Editing a nanobody against an AbiEii/AbiGii family toxin

The target was a nucleotidyl transferase of the AbiEii/AbiGii toxin family from Actinomycetes, possibly just one domain of the protein. Its binding site was a mixed surface of helices and loops, and the binder was a 119-residue nanobody. All structures and binding effects here were computed, not measured, and may be mistaken.

Target sequence: MCWSTSRSTRRPTGHQTASVAGPTFGLEEHAGRKVIALFDRGEARDFADVYVLAQRYDKDRLLAWAAEVDAGFSLAVFADMTGAVSRFGDDELPVNAEETAALRKFFTAWAAELRTPES

Starting nanobody: EVQLVESGGGLVQPGGSLRLSCAASGFTFSSYLMSWVRQAPGKGLEWVSYINSGIDLTNYADSVKGRFTISRDNSKNTLYLQMNSLRAEDTASYYCARRFYDGGGIEVWGQGTLVTVSS

Structure prediction before any mutation:
Amino acid sequence: MCWSTSRSTRRPTGHQTASVAGPTFGLEEHAGRKVIALFDRGEARDFADVYVLAQRYDKDRLLAWAAEVDAGFSLAVFADMTGAVSRFGDDELPVNAEETAALRKFFTAWAAELRTPES
Amino acid sequence: EVQLVESGGGLVQPGGSLRLSCAASGFTFSSYLMSWVRQAPGKGLEWVSYINSGIDLTNYADSVKGRFTISRDNSKNTLYLQMNSLRAEDTASYYCARRFYDGGGIEVWGQGTLVTVSS
């Protein structure tokens, strides 16, 4: 069930063109791309970037934008990435010392929410 | 042109082992989370495993955990799947998949390599 976002497994042969740069405004696409960077890489900067976005936008909105900009986005994988914030020391996260604790609490809570959804 | 080419499939007896390879070209392989997925004859897609670009986070479907190992060599642009203790239910076409990261493009999949586990 959590892998349900996978769609066509077969690409047409021959010339293939696809565009997902729809008419949506760039702020939503930028935010979605930041969430995708955390999904792909999970580096300390990626956590900080998404944390900053989460001060402006709801988590559900961020997830929806990520899913819209990349069909390969998976909530199960994203939960693993957010929970992996624990692998960084305080000096590895590019935020000030006071924000470090808040950032860890934010992602730890988000990972727990994603792993036990009532959806 | 982005390409993923799987190899290493074949006929193997139950309990046997195979190592799949996926040669990547046309993109910065070391920047992407990579996955293995499979499709058994007449069935839908099943996610098997992922590995992040930093090689410090991996995960597996419950059905293969403890038997399969994903790895990558970023210097050779190659993704691997070591499959041990193979069972008949592992019979499938195996695909490597790249998370496309440029803003919601089409997910890139290879042509697949067939693994048949049969006495």

Numbering runs sequentially along each chain. The target's site included the helical residues Phe39, Asp40 and Arg41, a second helical stretch bearing Val77, Asp80, Met81, Ala84 and Arg87, and a loop from Asp70 to Ser74. The nanobody's CDR2 lay mainly against the second stretch, with Tyr50 packed on the target's Val77, Asp80 and Met81. CDR1 met the target's Asp40, and Arg99 of CDR3 formed salt bridges with both that residue and Asp70. Each round edited the nanobody that was best so far, the incumbent.

Round 1 combined p.Leu57Phe in CDR2 with p.Gly104Asp in CDR3. Leu57 had packed on the target's Met81 and Ala84, while Gly104 had no stable contact. Predicted affinity was lower, and the variant could not be placed reliably. The ring may have been too bulky, or the aspartate may have restricted the loop, but the two effects could not be separated.

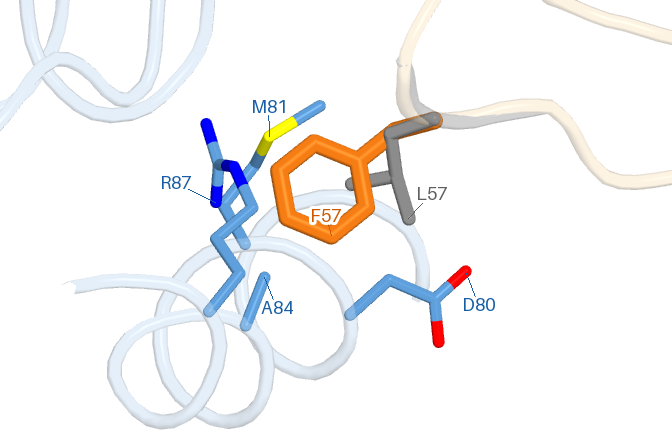
The p.Leu57Phe edit is overlaid on the earlier pose near target Asp80, Met81, Ala84 and Arg87, with the old side chain gray, the new one orange and target residues blue. Dashes in these pictures mark polar contacts in a single prediction; the description keeps to bonds found in a majority of the models.

Round 2 tried p.Phe100Asp, at a CDR3 position with no consistent hold on the target. The edit was expected to hurt, and no dependable pose emerged. Lost contacts could not explain this, although a new negative charge near the target's Asp70 may have been unwelcome.

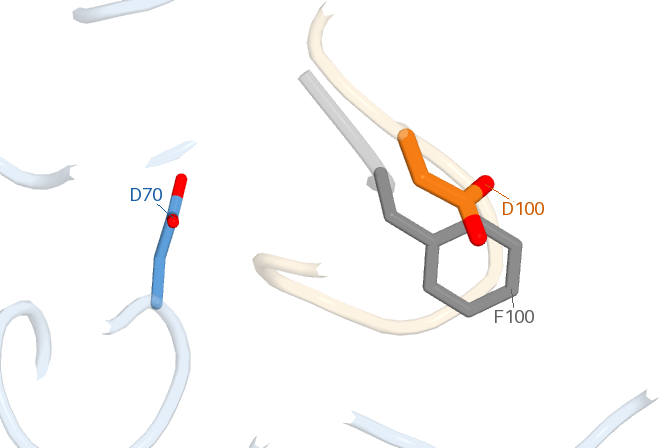
The p.Phe100Asp edit is shown with target Asp70.

Round 3 paired p.Ser31Asp in CDR1 with p.Asp56Gly in CDR2. Ser31 had grazed the target's Asp40 and Arg41, and Asp56 had packed against its Arg87 and formed a salt bridge there. Predicted binding was greatly improved, and this became the incumbent. Asp31 only brushed Asp40, and Gly56 only brushed Arg87, but the pose shifted. The nanobody's Asn52 now packed on the target's Met81, its Gly54 made a main-chain hydrogen bond with Arg41, and its Ile55 reached Phe88. Glycine may have let CDR2 settle into a fit worth more than the salt bridge, though neither edit was tested alone.

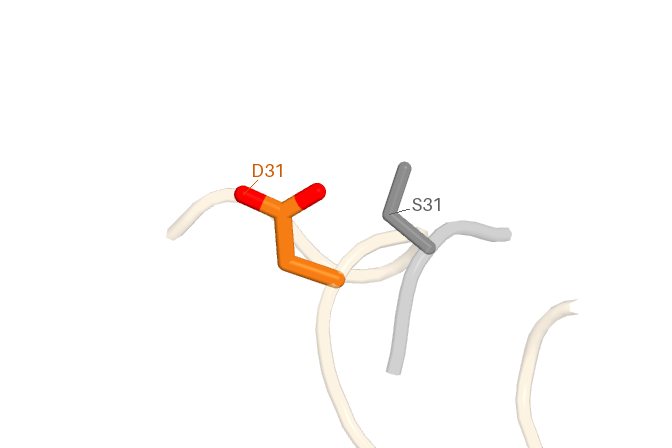
The p.Ser31Asp edit is shown, with no target residue near enough to draw.

Round 4 made the edit p.Phe100Ser. In the new incumbent, Phe100 lay against the target's Ser74 and Val77. The modelled interface deteriorated sharply, leaving no trustworthy pose. Serine was presumably too small to cover that patch. Together with the aspartate result, this suggested a preference for a large nonpolar side chain here.

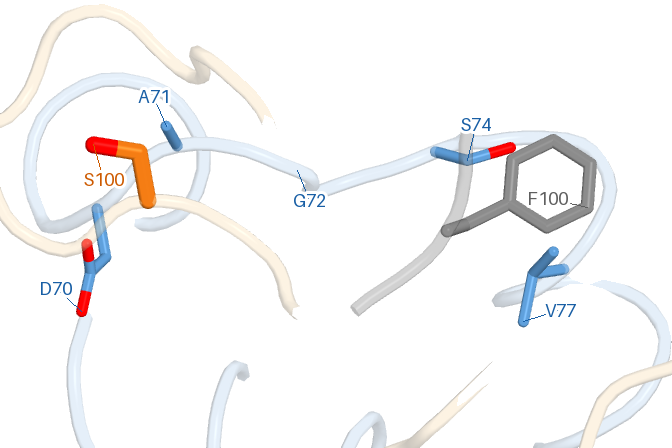
The p.Phe100Ser edit is overlaid on the earlier pose beside target Asp70, Ala71, Gly72, Ser74 and Val77.

In round 5, p.Tyr32Arg in CDR1 came with p.Gly56Asn. The old residues had only skimmed the target, Tyr32 at Asp40 and Gly56 at Arg87. The pair was predicted to be very harmful, and the complex could not be modelled with confidence. Such light contacts explained little. Restoring a side chain at 56 might have undone the CDR2 fit, or losing the tyrosine might have unsettled CDR1.

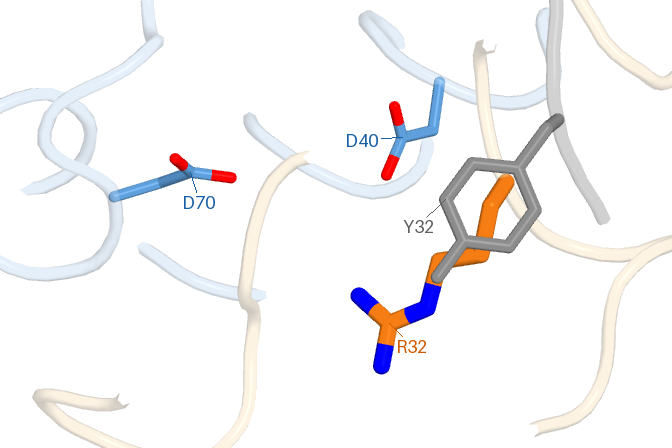
The p.Tyr32Arg edit is shown with target Asp40 and Asp70.

Round 6 introduced p.Glu107Gly in CDR3, where the glutamate had made no lasting contact with the target. Predicted affinity was higher, and the edit joined the incumbent. Gly107 made only a glancing contact with the target's Ala71, which hardly accounted for the gain. Removing a carboxylate near the target's Asp70 may have eased repulsion, or the loop may have benefited from extra freedom.

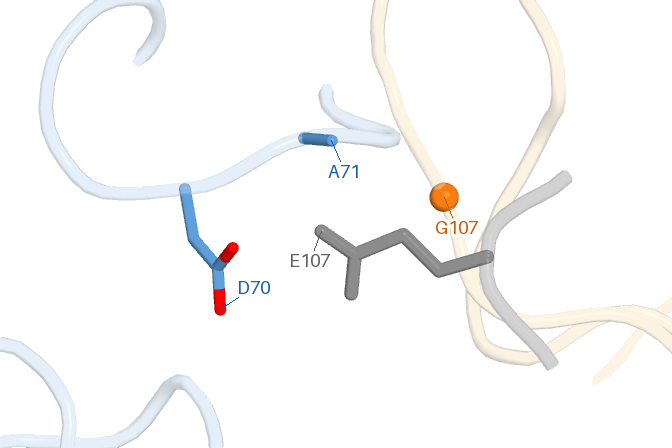
The p.Glu107Gly edit is shown with target Asp70 and Ala71.

Round 7 tested p.Asp102Gly, also in CDR3, where the aspartate rested on the target's Ser74. Predicted binding was essentially unchanged, and the incumbent kept Asp102. The glycine had no stable contact and the pose moved, so this piece of packing apparently contributed little.

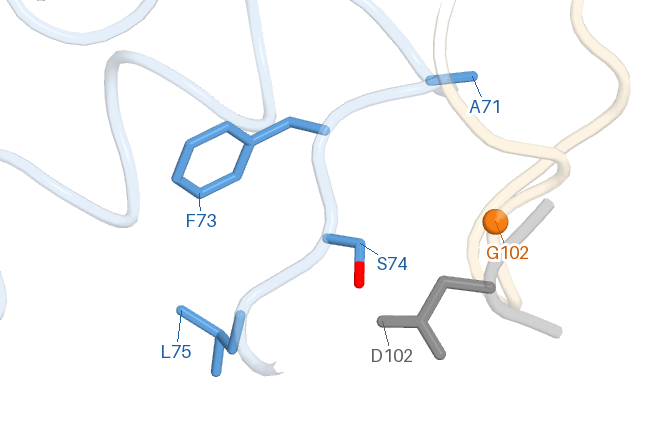
The p.Asp102Gly edit is shown with target Ala71, Phe73, Ser74 and Leu75.

Round 8 put together p.Leu57Arg and p.Asp102Glu. Leu57 by then packed on the target's Asp80 and Met81, and Asp102 still lay on its Ser74. Predicted affinity was much lower, with no reliable pose. Since position 102 had tolerated glycine, the long, charged arginine beside Met81 was a natural suspect. However, lengthening a side chain differs from removing it, so the glutamate could have contributed.

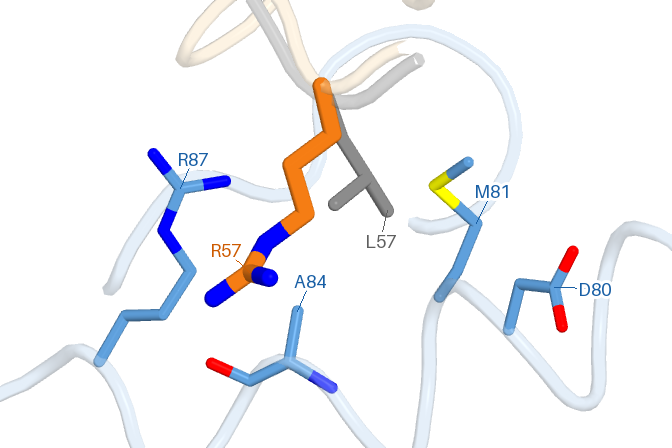
The p.Leu57Arg edit is overlaid on the earlier pose near target Asp80, Met81, Ala84 and Arg87.

Round 9 swapped isomers in CDR2 with p.Ile55Leu. The isoleucine packed on the target's Arg87 and shared a main-chain hydrogen bond with its Arg41. This edit was expected to hurt badly, and the variant found no convincing placement. Leucine is similarly hydrophobic but branches one carbon farther from the backbone. The position therefore seemed to depend on shape, either for packing or for holding the turn in its bonding geometry.

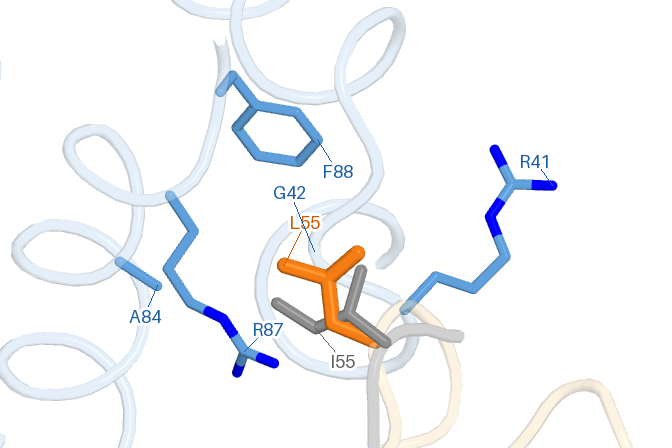
The p.Ile55Leu edit is overlaid on the earlier pose among target Arg41, Gly42, Ala84, Arg87 and Phe88.

Round 10 applied two CDR1 edits, p.Tyr32Arg and p.Leu33Ile. Tyr32 had lightly touched the target's Ser4 and Asp40, while Leu33 packed on its Phe39 and made a backbone hydrogen bond to Asp40. The modelled interface deteriorated greatly. Arg32 did form a salt bridge with Asp40, and Ile33 kept the hydrogen bond, but it packed on Asp40 instead of Phe39. In the shifted pose, the nanobody's Phe100 also lost the target's Ser74 and Val77. The new charge pair apparently could not repay the lost packing, whichever edit caused the movement.

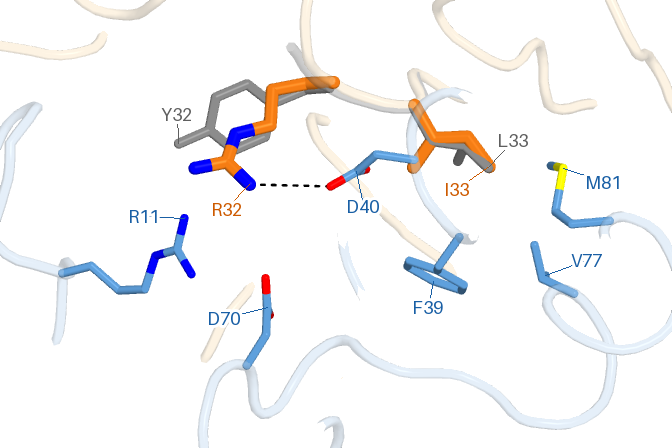
The p.Leu33Ile and p.Tyr32Arg edits are shown with the old binder overlaid on the new pose, near target Phe39, Asp40, Asp70, Val77 and Met81.

Round 11 joined p.Asn52Arg in CDR2 to p.Ile106Val in CDR3. Asn52 hydrogen-bonded to the backbone of the target's Arg41 and packed on its Met81, whereas Ile106 just grazed its Ala71. Predicted binding was strongly reduced, and no pose was credible. Arginine probably overfilled the space that suited asparagine, although the valine's share was unknown.

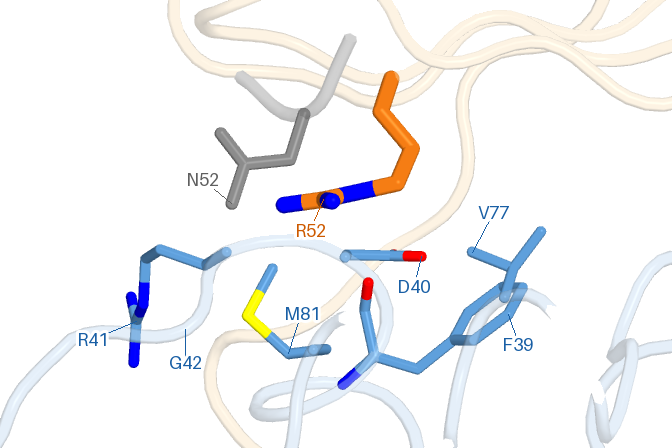
The p.Asn52Arg edit is shown with target Phe39, Asp40, Arg41, Gly42, Val77 and Met81.

Round 12 examined p.Arg99Lys. Besides its salt bridges to the target's Asp40 and Asp70, the arginine packed on Phe39, Asp40 and Gly72. The edit was predicted to be very harmful. Lysine kept both salt bridges and added packing on Asp70, but it lost Phe39, and as the pose shifted the nanobody's Leu33 came to pack on Asp40. Charge alone was apparently insufficient. Arginine's broad, flat guanidinium group probably filled the space and fixed the geometry better than a terminal amine.

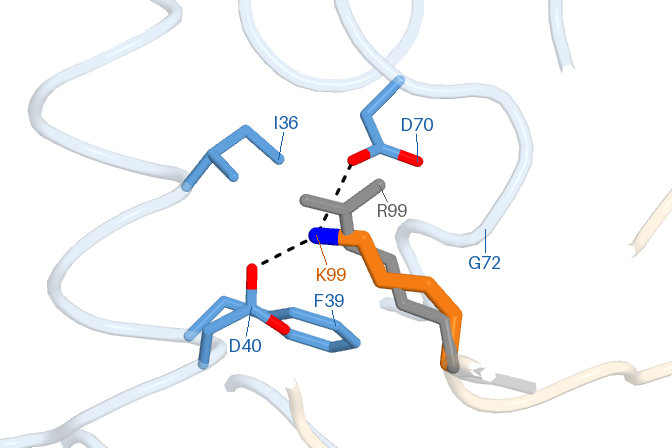
The p.Arg99Lys edit is shown with the old binder overlaid on the new pose, among target Ile36, Phe39, Asp40, Asp70 and Gly72.

Round 13 carried p.Leu33Arg and p.Phe100Ser. Leu33 engaged the target's Phe39 and Asp40, and Phe100 covered its Ser74 and Val77 while making a main-chain hydrogen bond with Gly72. Predicted affinity was far lower, and the nanobody could not be positioned with any assurance. The serine had already been very harmful alone in the predictions, so this round said little about the arginine.

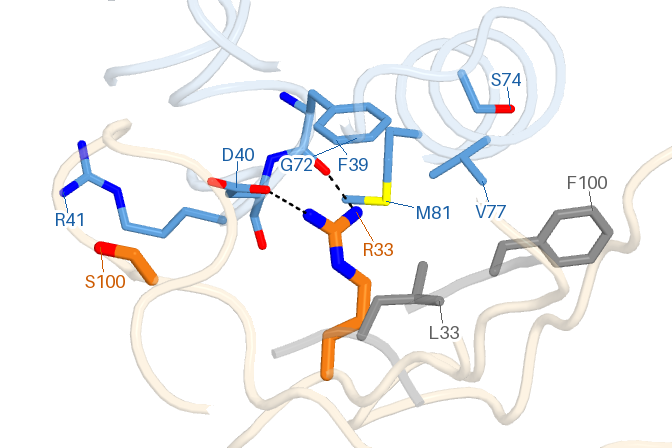
The p.Leu33Arg and p.Phe100Ser edits are shown with target Phe39, Asp40, Arg41, Gly72, Ser74, Val77 and Met81.

Round 14 made p.Leu33Lys by itself, replacing the leucine that lay on the target's Phe39 and bonded through the backbone to Asp40. The modelled interface deteriorated severely, with no settled pose. Although the nearby aspartate might seem to invite a positive charge, the side chain's role appeared to be nonpolar packing. Burying an amine there was probably costly, and the isoleucine variant had hinted that shape mattered too.

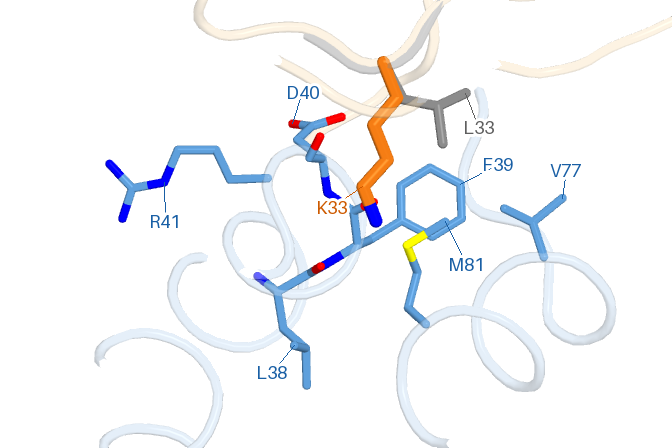
The p.Leu33Lys edit is overlaid on the earlier pose near target Phe39, Asp40, Arg41, Val77 and Met81.

Round 15 tried p.Asn52Asp, at the residue that bonded to the backbone of the target's Arg41 and touched its Met81. The change was expected to hurt a great deal, and it gave no reliable complex. Aspartate has nearly the same shape as asparagine, but it lacks the amide hydrogen-bond donor and would bring a negative charge near the target's Asp40. Read alongside the arginine variant, this pointed to a compact, neutral polar residue.

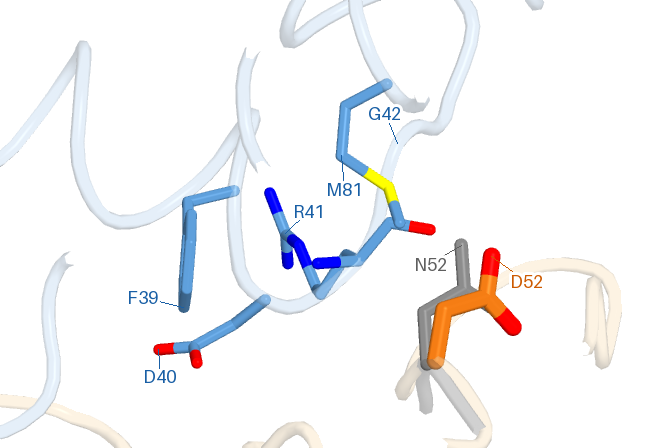
The p.Asn52Asp edit is overlaid on the earlier pose near target Phe39, Asp40, Arg41, Gly42 and Met81.

Round 16 combined p.Asn59Tyr in CDR2 with p.Asp102Leu. Asn59 hydrogen-bonded to the target's Asp80, and Asp102 rested on its Ser74. Predicted binding was greatly reduced. Tyr59 packed on Asp80 without the hydrogen bond, and Leu102 found no steady partner. As the pose moved, the nanobody's Leu33 gained packing on the target's Asp40 and its Leu57 traded Asp80 for Arg87, while its Ile55 lost the main-chain bond to Arg41. The bulky tyrosine may have levered CDR2 out of place, but the leucine could not be excluded.

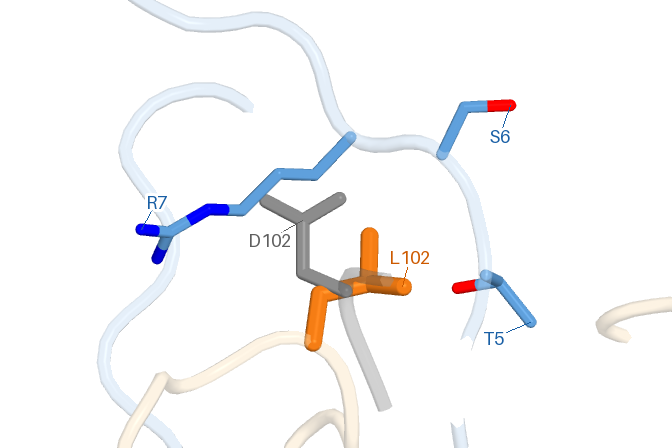
The p.Asp102Leu edit is shown with the old binder overlaid on the new pose, near target Thr5, Ser6 and Arg7.

The best design overall was the incumbent from round 6, carrying p.Ser31Asp, p.Asp56Gly and p.Glu107Gly. Its predicted affinity was much higher than that of the start, though confidence in the modelled interface was only moderate.

Final nanobody: EVQLVESGGGLVQPGGSLRLSCAASGFTFSDYLMSWVRQAPGKGLEWVSYINSGIGLTNYADSVKGRFTISRDNSKNTLYLQMNSLRAEDTASYYCARRFYDGGGIGVWGQGTLVTVSS

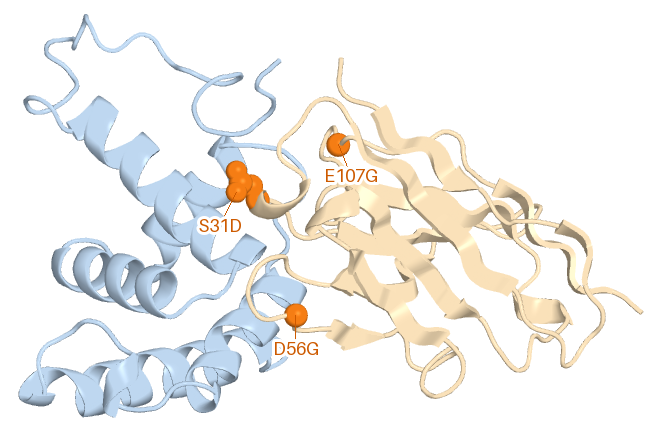
The final complex is shown with the target pale blue, the binder pale orange and the side chains that differ from the start as orange spheres.

The predictions favored a close fit of CDR2, with nanobody residues 53 to 55 making main-chain hydrogen bonds to the target's Asp40 and Arg41. They preferred a neutral amide at 52 and the particular shape of isoleucine at 55. Tyr50, Leu57 and Asn59 held the target's helix around Asp80 and Met81, although Tyr50 was never edited and the other two changed only in pairs. Elsewhere, the models favored leucine at 33 against the target's Phe39, arginine at 99 between its Asp40 and Asp70, and phenylalanine at 100 over its Ser74 and Val77. The nanobody's Arg98 added a hydrogen bond to the target's Ser4.

Glycine was favored at nanobody position 107 and, in company with Asp31, at 56, while the side chain at 102 appeared dispensable. The predictions argued against charge at 33 or 52, small polar residues at 100, and assuming that a similar side chain would serve at 55 or 99. They also disfavored trading well-fitted packing for an extra salt bridge.